Student: The target is a cell wall hydrolase from Bdellovibrio.

Target sequence: MNRKVLFIILLLTSFAQAQESSVYTCRFENDPHGFSSVRMKKYFDEQANMELGKVDLIQNFMVVESTATKVYQIPLLDNQSFVQLWNSANLRVDAQLLYSQGSKEFRANYVKNSEKQKLICVELRN

Starting minibinder: SLAIAALKALILFRIVKKEKQGKATEKDKELLNKILASLSEKGRKRYKILYNAVQKKDEEELKQAEELLREVYEEAKAQ

Predicted structure:
Amino acid sequence: MNRKVLFIILLLTSFAQAQESSVYTCRFENDPHGFSSVRMKKYFDEQANMELGKVDLIQNFMVVESTATKVYQIPLLDNQSFVQLWNSANLRVDAQLLYSQGSKEFRANYVKNSEKQKLICVELRN
Amino acid sequence: SLAIAALKALILFRIVKKEKQGKATEKDKELLNKILASLSEKGRKRYKILYNAVQKKDEEELKQAEELLREVYEEAKAQ
Repeated sequence: MNRKVLFIILLLTSFAQAQESSVYTCRFENDPHGFSSVRMKKYFDEQANMELGKVDLIQNFMVVESTATKVYQIPLLDNQSFVQLWNSANLRVDAQLLYSQGSKEFRANYVKNSEKQKLICVELRN
Repeated sequence: SLAIAALKALILFRIVKKEKQGKATEKDKELLNKILASLSEKGRKRYKILYNAVQKKDEEELKQAEELLREVYEEAKAQ
């Protein structure tokens, strides 16, 4: 294989292996001391042809629970806002990504064991 | 306004869901067309994403999504 073809193949495989992902960090609205937080990662899985997610519950700097989810997104008709549903058998996160004027902070509901807890989230990206 | 954007999405979502279930009325279709006529080009593109999302979701996912859209509308309306 000549070096130019190998270089092109390496560039293409590197480019094709990069997955766009979104990482969100959340605090619980009723936890003013910040002992617990939630980290959520969303990515598109080409084999499943769907968005998948991972939801980590963090307490005292440790991941105490990690849940794999499906992620569904429905756009609103304002060119920028949408809702997201992160679903698994034992955890649901209902997120309201209501962006106005460039804000990346959004609200969500953390639903587990029929208990609903409110989250305030921000995207961890430049 | 966010309330109007949420209301349009909720109404379109409900109508598209009814279409999938074979329950859409002529009034539903008329309202759908009126809302679509009011959308910008980008708004119509987002409607297509909403339409495809409804086609791909099961009944429980559709119920949860509709409920979340309704909550967004109600909160936005109250402000």

The structures and binding effects described here, however plausible, are computed and not measured.

What does Q64F do to the binder?

Tutor: Q64F is predicted to strengthen binding greatly. On binder helix 4, Q64 lies against target L85 and hydrogen-bonds to N87. Phenylalanine gives up that bond, keeps L85 and adds target R92. A ring covering the leucine and the arginine's long stem is probably worth more than the polar contact. This becomes the working design.

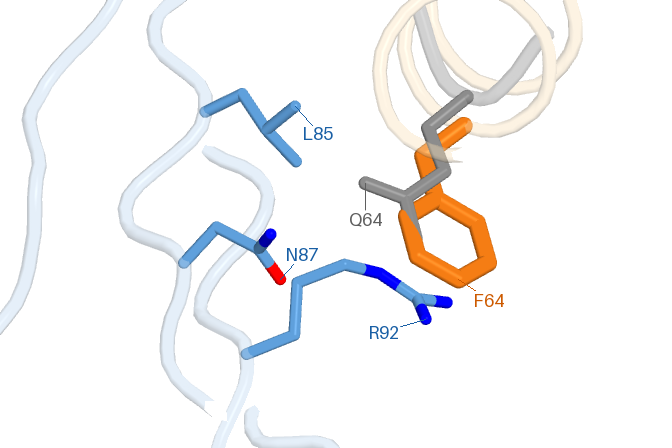
Binder Q64F, with the old side chain gray, the new one orange, and target L85, N87 and R92 blue. In every panel, a dashed line is a polar contact in that particular model; the text goes by what most predictions agree on, which may be fewer bonds.

Student: What about A9L+R46K?

Tutor: The pair is predicted to destabilize the complex severely. In the working design, A9 rests on target L76, while R46 makes backbone hydrogen bonds and a salt bridge with the target's L76–S81 loop. The mutant cannot be placed reliably, so its contacts are unknown, and this design alone cannot assign blame. Neither mutation is kept.

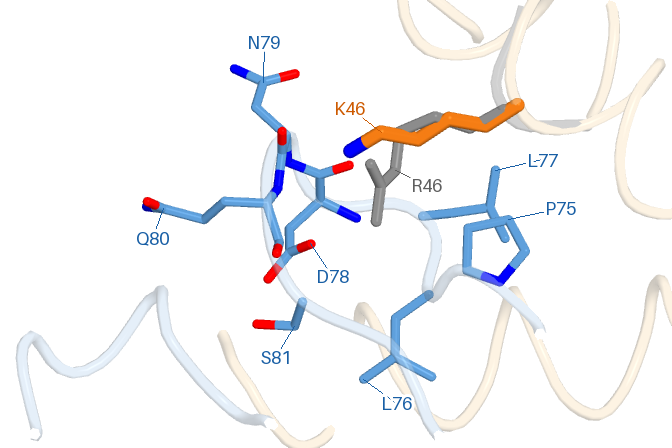
Binder R46K, overlaid on the earlier design's pose, with target residues P75 through S81.

Student: And R46K alone?

Tutor: It is predicted to weaken binding, though less than the pair, which implicates A9L too. Arginine hydrogen-bonds to the backbone of target L76, D78 and S81 and pairs with D78's charge. Lysine only touches target P75 and bonds to the N79 backbone. Nearby contacts shift, with binder K8 now bridging to D78, but positive charge apparently cannot replace arginine's fan of hydrogen-bond donors. R46 stays.

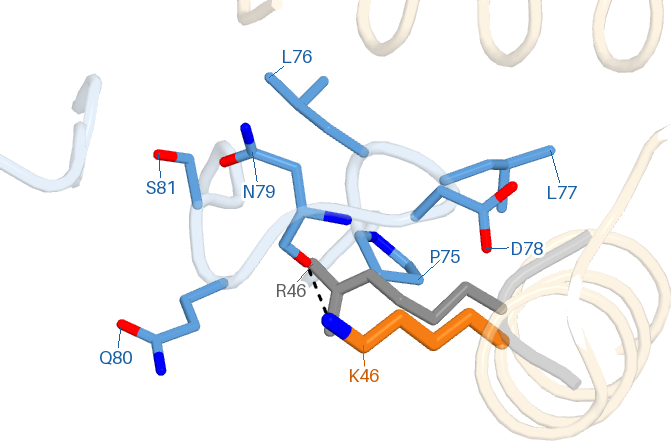
Binder R46K beside target residues P75 through S81.

Student: How does L2D+R46K fare?

Tutor: It is predicted to be very harmful, more so than R46K alone, and is dropped. Lysine again loses arginine's network. Binder position 2 trades nonpolar contact with target L98 for hydrogen bonds to N79, S81 and S100. Those bonds may not repay the cost of uncovering L98 and pulling water away from aspartate.

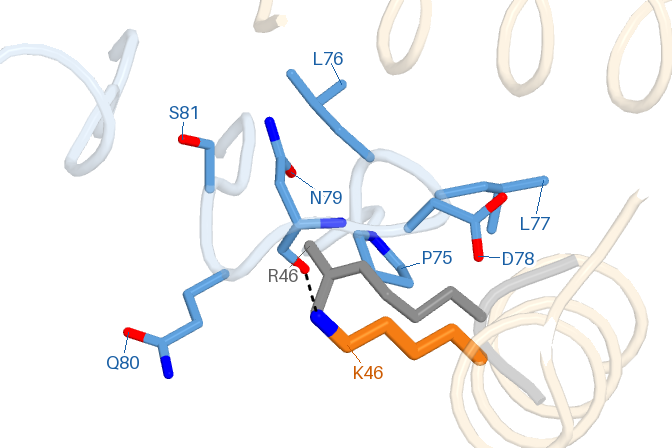
R46K in the L2D+R46K binder, with target residues P75 through S81.

Student: What happens with V72I?

Tutor: A large weakening of binding is predicted, so valine stays. On helix 4, binder V72 meets target Q96 and L98. Isoleucine keeps both and adds V83, but binder A5 and K8 lose contact with target L77. The extra methyl group may nudge the binder out of its seat, disturbing helix 1.

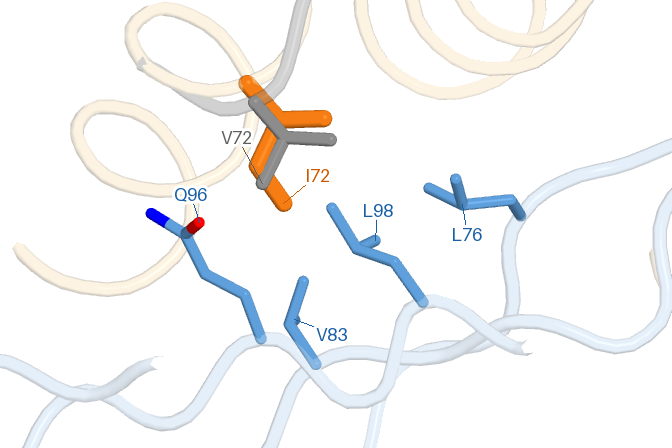
Binder V72I among target L76, V83, Q96 and L98.

Student: And L39Y+E75D?

Tutor: Together they are predicted to destabilize the complex strongly, and neither is adopted. Binder Y39 touches target L77 as leucine does, and binder D75 preserves the salt bridge to target R107. The contacts don't explain the loss or show which mutation causes it.

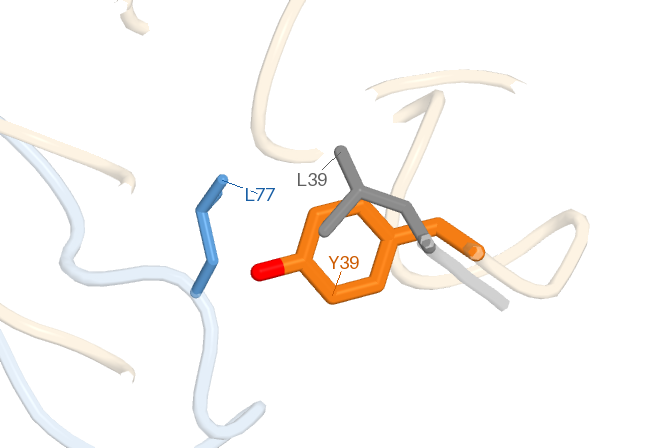
Binder L39Y next to target L77.

Student: What does A9R do?

Tutor: A9R is predicted to be very harmful and is discarded. Alanine's methyl group sits against target L76, whereas the arginine design has no dependable bound structure. Considered alongside A9L, this suggests a space too tight for large side chains, whether charged or oily.

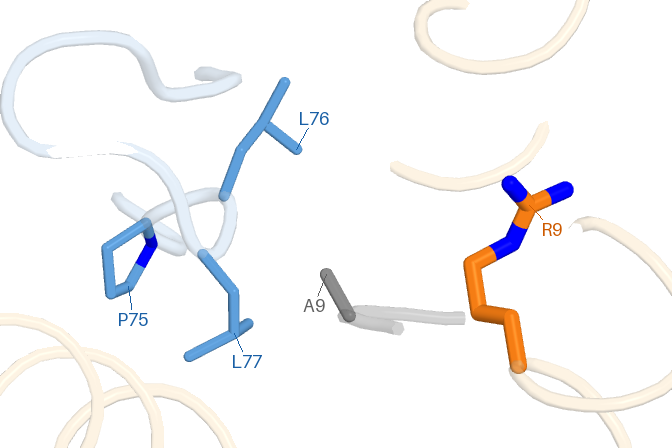
Binder A9R, overlaid on the earlier design's pose, with target P75, L76 and L77.

Student: How about K42H?

Tutor: That is predicted to be harmless, with no real gain. On helix 3, K42 only grazes target N79, while histidine lies against it and hydrogen-bonds to its backbone. The new bond may simply replace one with water. The working design keeps K42.

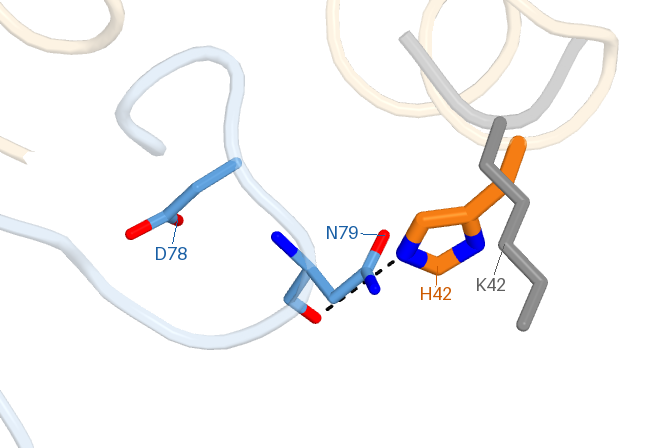
Binder K42H near target D78 and N79.

Student: And A6M?

Tutor: A6M is predicted to weaken binding sharply, so alanine remains. A6, on helix 1, just brushes target L76, and with methionine no trustworthy arrangement emerges. It sits about a turn from binder A9, so it plausibly faces the same cramped space. A light contact need not mean spare room.

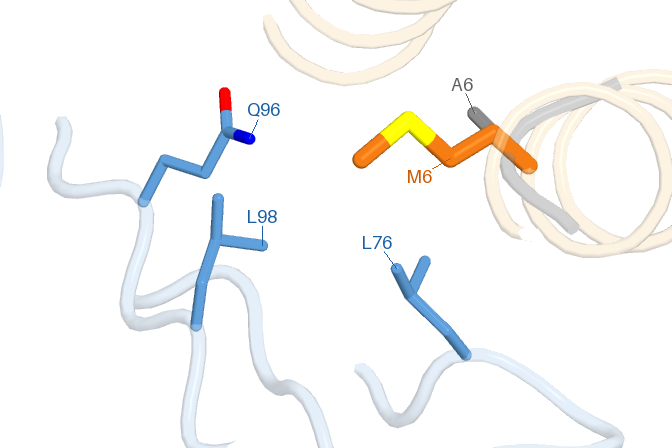
Binder A6M with target L76, Q96 and L98.

Student: What comes of G43E+V72T?

Tutor: This pair is predicted to stabilize the complex, and both mutations join the working design. Binder E43 leans on target L77, which glycine hardly reaches. Binder T72 keeps target L98, adds V83 and hydrogen-bonds to Q96, as binder E75 now does too. Threonine offers a hydroxyl at roughly valine's size, and glutamate suits a helix better than glycine. Either could help, but neither is tested alone.

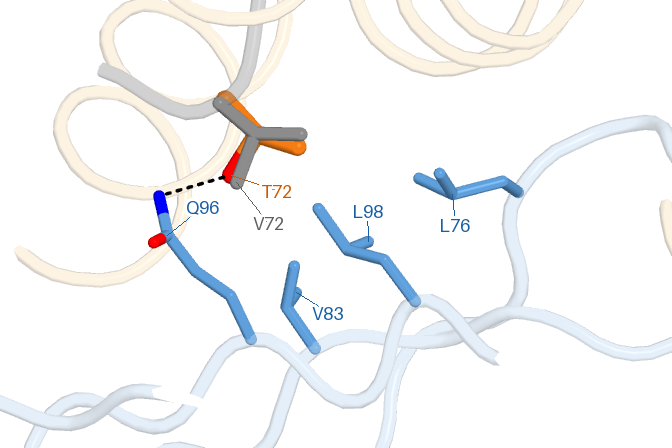
Binder V72T among target L76, V83, Q96 and L98.

Student: What about A5L?

Tutor: The prediction is a much less stable complex, so it is dropped. A5 nestles against target L77 and D78, with a backbone-to-backbone hydrogen bond to L77. Leucine adds target L76 but loses that bond, and binder L39 loses L77. Its bulk probably holds the two backbones apart.

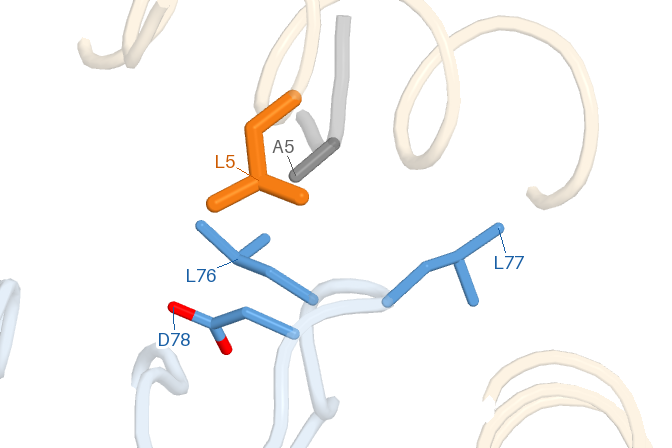
Binder A5L beside target L76, L77 and D78.

Student: And E43K?

Tutor: Predicted binding is essentially unchanged, and E43 stays. Lysine keeps the contact with target L77 and also touches D78. Since either charge is tolerated, the side chain's hydrocarbon stem may matter more than its tip.

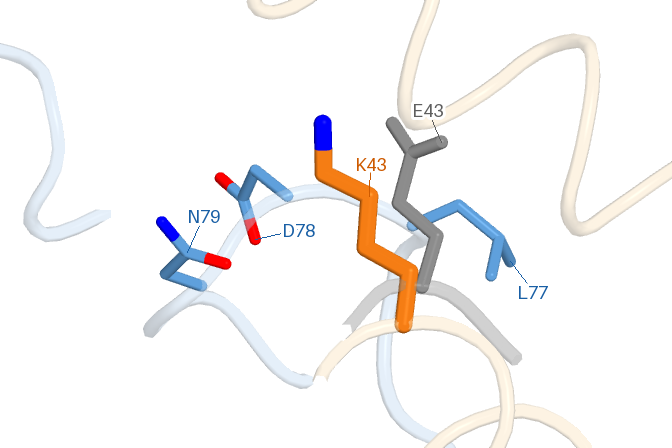
Binder E43K near target L77, D78 and N79.

Student: How does L69D+T72K turn out?

Tutor: It is predicted to be highly harmful and is not kept. Binder L69 covers target I74 and V83, and T72 sits among target V83, Q96 and L98. The mutant's placement is too uncertain to read contacts from. Burying charges on this largely nonpolar surface is a likely cost, though the two effects cannot be separated.

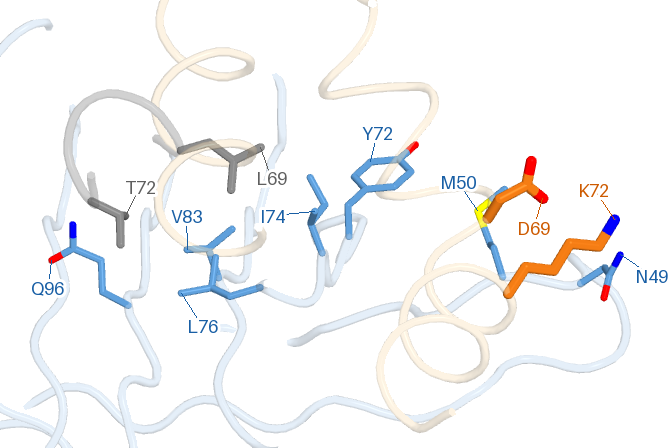
Binder L69D+T72K, overlaid on the earlier design's pose, with target residues including I74, L76, V83 and Q96.

Student: What does R46M+L69V do?

Tutor: The combination is predicted to weaken binding, leaving the working design unchanged. Methionine touches target P75, L77 and N79 but lacks arginine's hydrogen bonds and salt bridge. The shorter valine retains target I74 and loses V83. Either loss could account for the result.

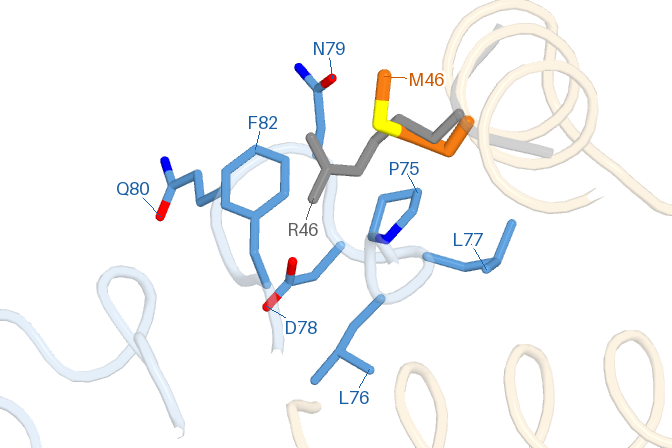
Binder R46M with target residues P75 through Q80, and F82.

Student: And E71H?

Tutor: E71H is predicted to be neutral, and glutamate is retained. Binder E71 only skims target Q96 and K116, and histidine skims just Q96. The position seems too peripheral for this swap to matter.

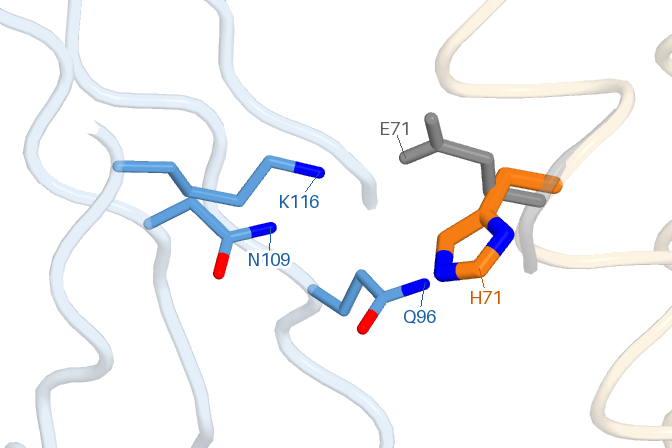
Binder E71H near target Q96, N109 and K116.

Student: What about K57M?

Tutor: K57M is predicted to be helpful and enters the working design. This binder loop residue contacts target Y72 and I74 both before and after. Methionine has similar reach without the charge, which probably suits those aromatic and aliphatic neighbours. Elsewhere, binder K56 gains a hydrogen bond to the target's N49 backbone and binder E61 gains one to target N87, while R46 loses touch with target N79.

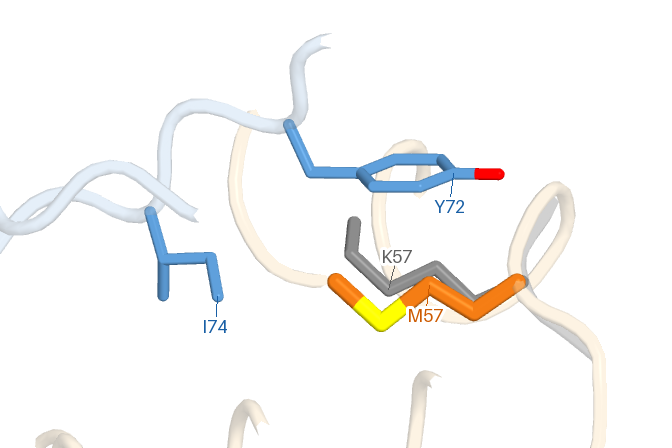
Binder K57M against target Y72 and I74.

Student: Which design comes out best overall?

Tutor: The one carrying G43E+K57M+Q64F+V72T. It is predicted to bind far more strongly than the starting design, and its interface is modelled with confidence.

Final sequence: SLAIAALKALILFRIVKKEKQGKATEKDKELLNKILASLSEKERKRYKILYNAVQKMDEEELKFAEELLRETYEEAKAQ

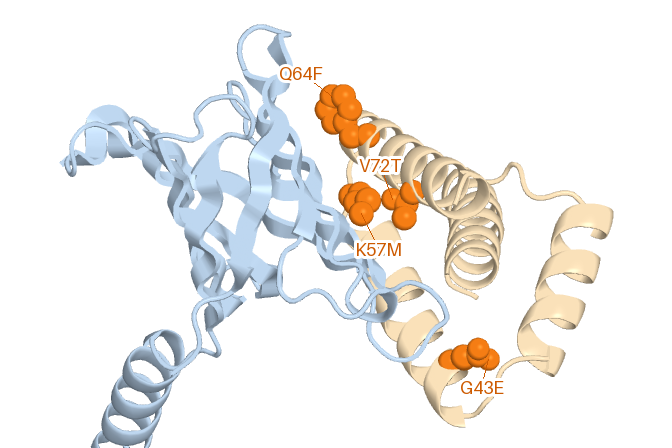
The final complex, with the target pale blue, the binder pale orange, and the G43E, K57M, Q64F and V72T side chains as orange spheres.

Student: So what does this target want from a binder?

Tutor: The predictions favor a close fit around the target's L76–S81 loop. That calls for small side chains at binder positions 5, 6 and 9, and arginine at 46 to engage the loop's backbone and D78. Binder L12, L39 and E43 gather around target L77, while L2 covers target L98.

Along the target's strands, they favor mostly nonpolar cover: binder M57 on Y72 and I74, F64 on L85 and R92, and L68 and L69 around V83. Binder position 72 appears to need something valine-sized, with threonine able to bond to target Q96.

They disfavor added bulk at binder positions 5, 6, 9 and 72, replacing R46, and aspartate at 2. L69D+T72K and L39Y+E75D are also best avoided, though the evidence covers only the pairs. Binder positions 42, 43 and 71 tolerate the polar swaps tried, and an added contact does not by itself mean stronger predicted binding.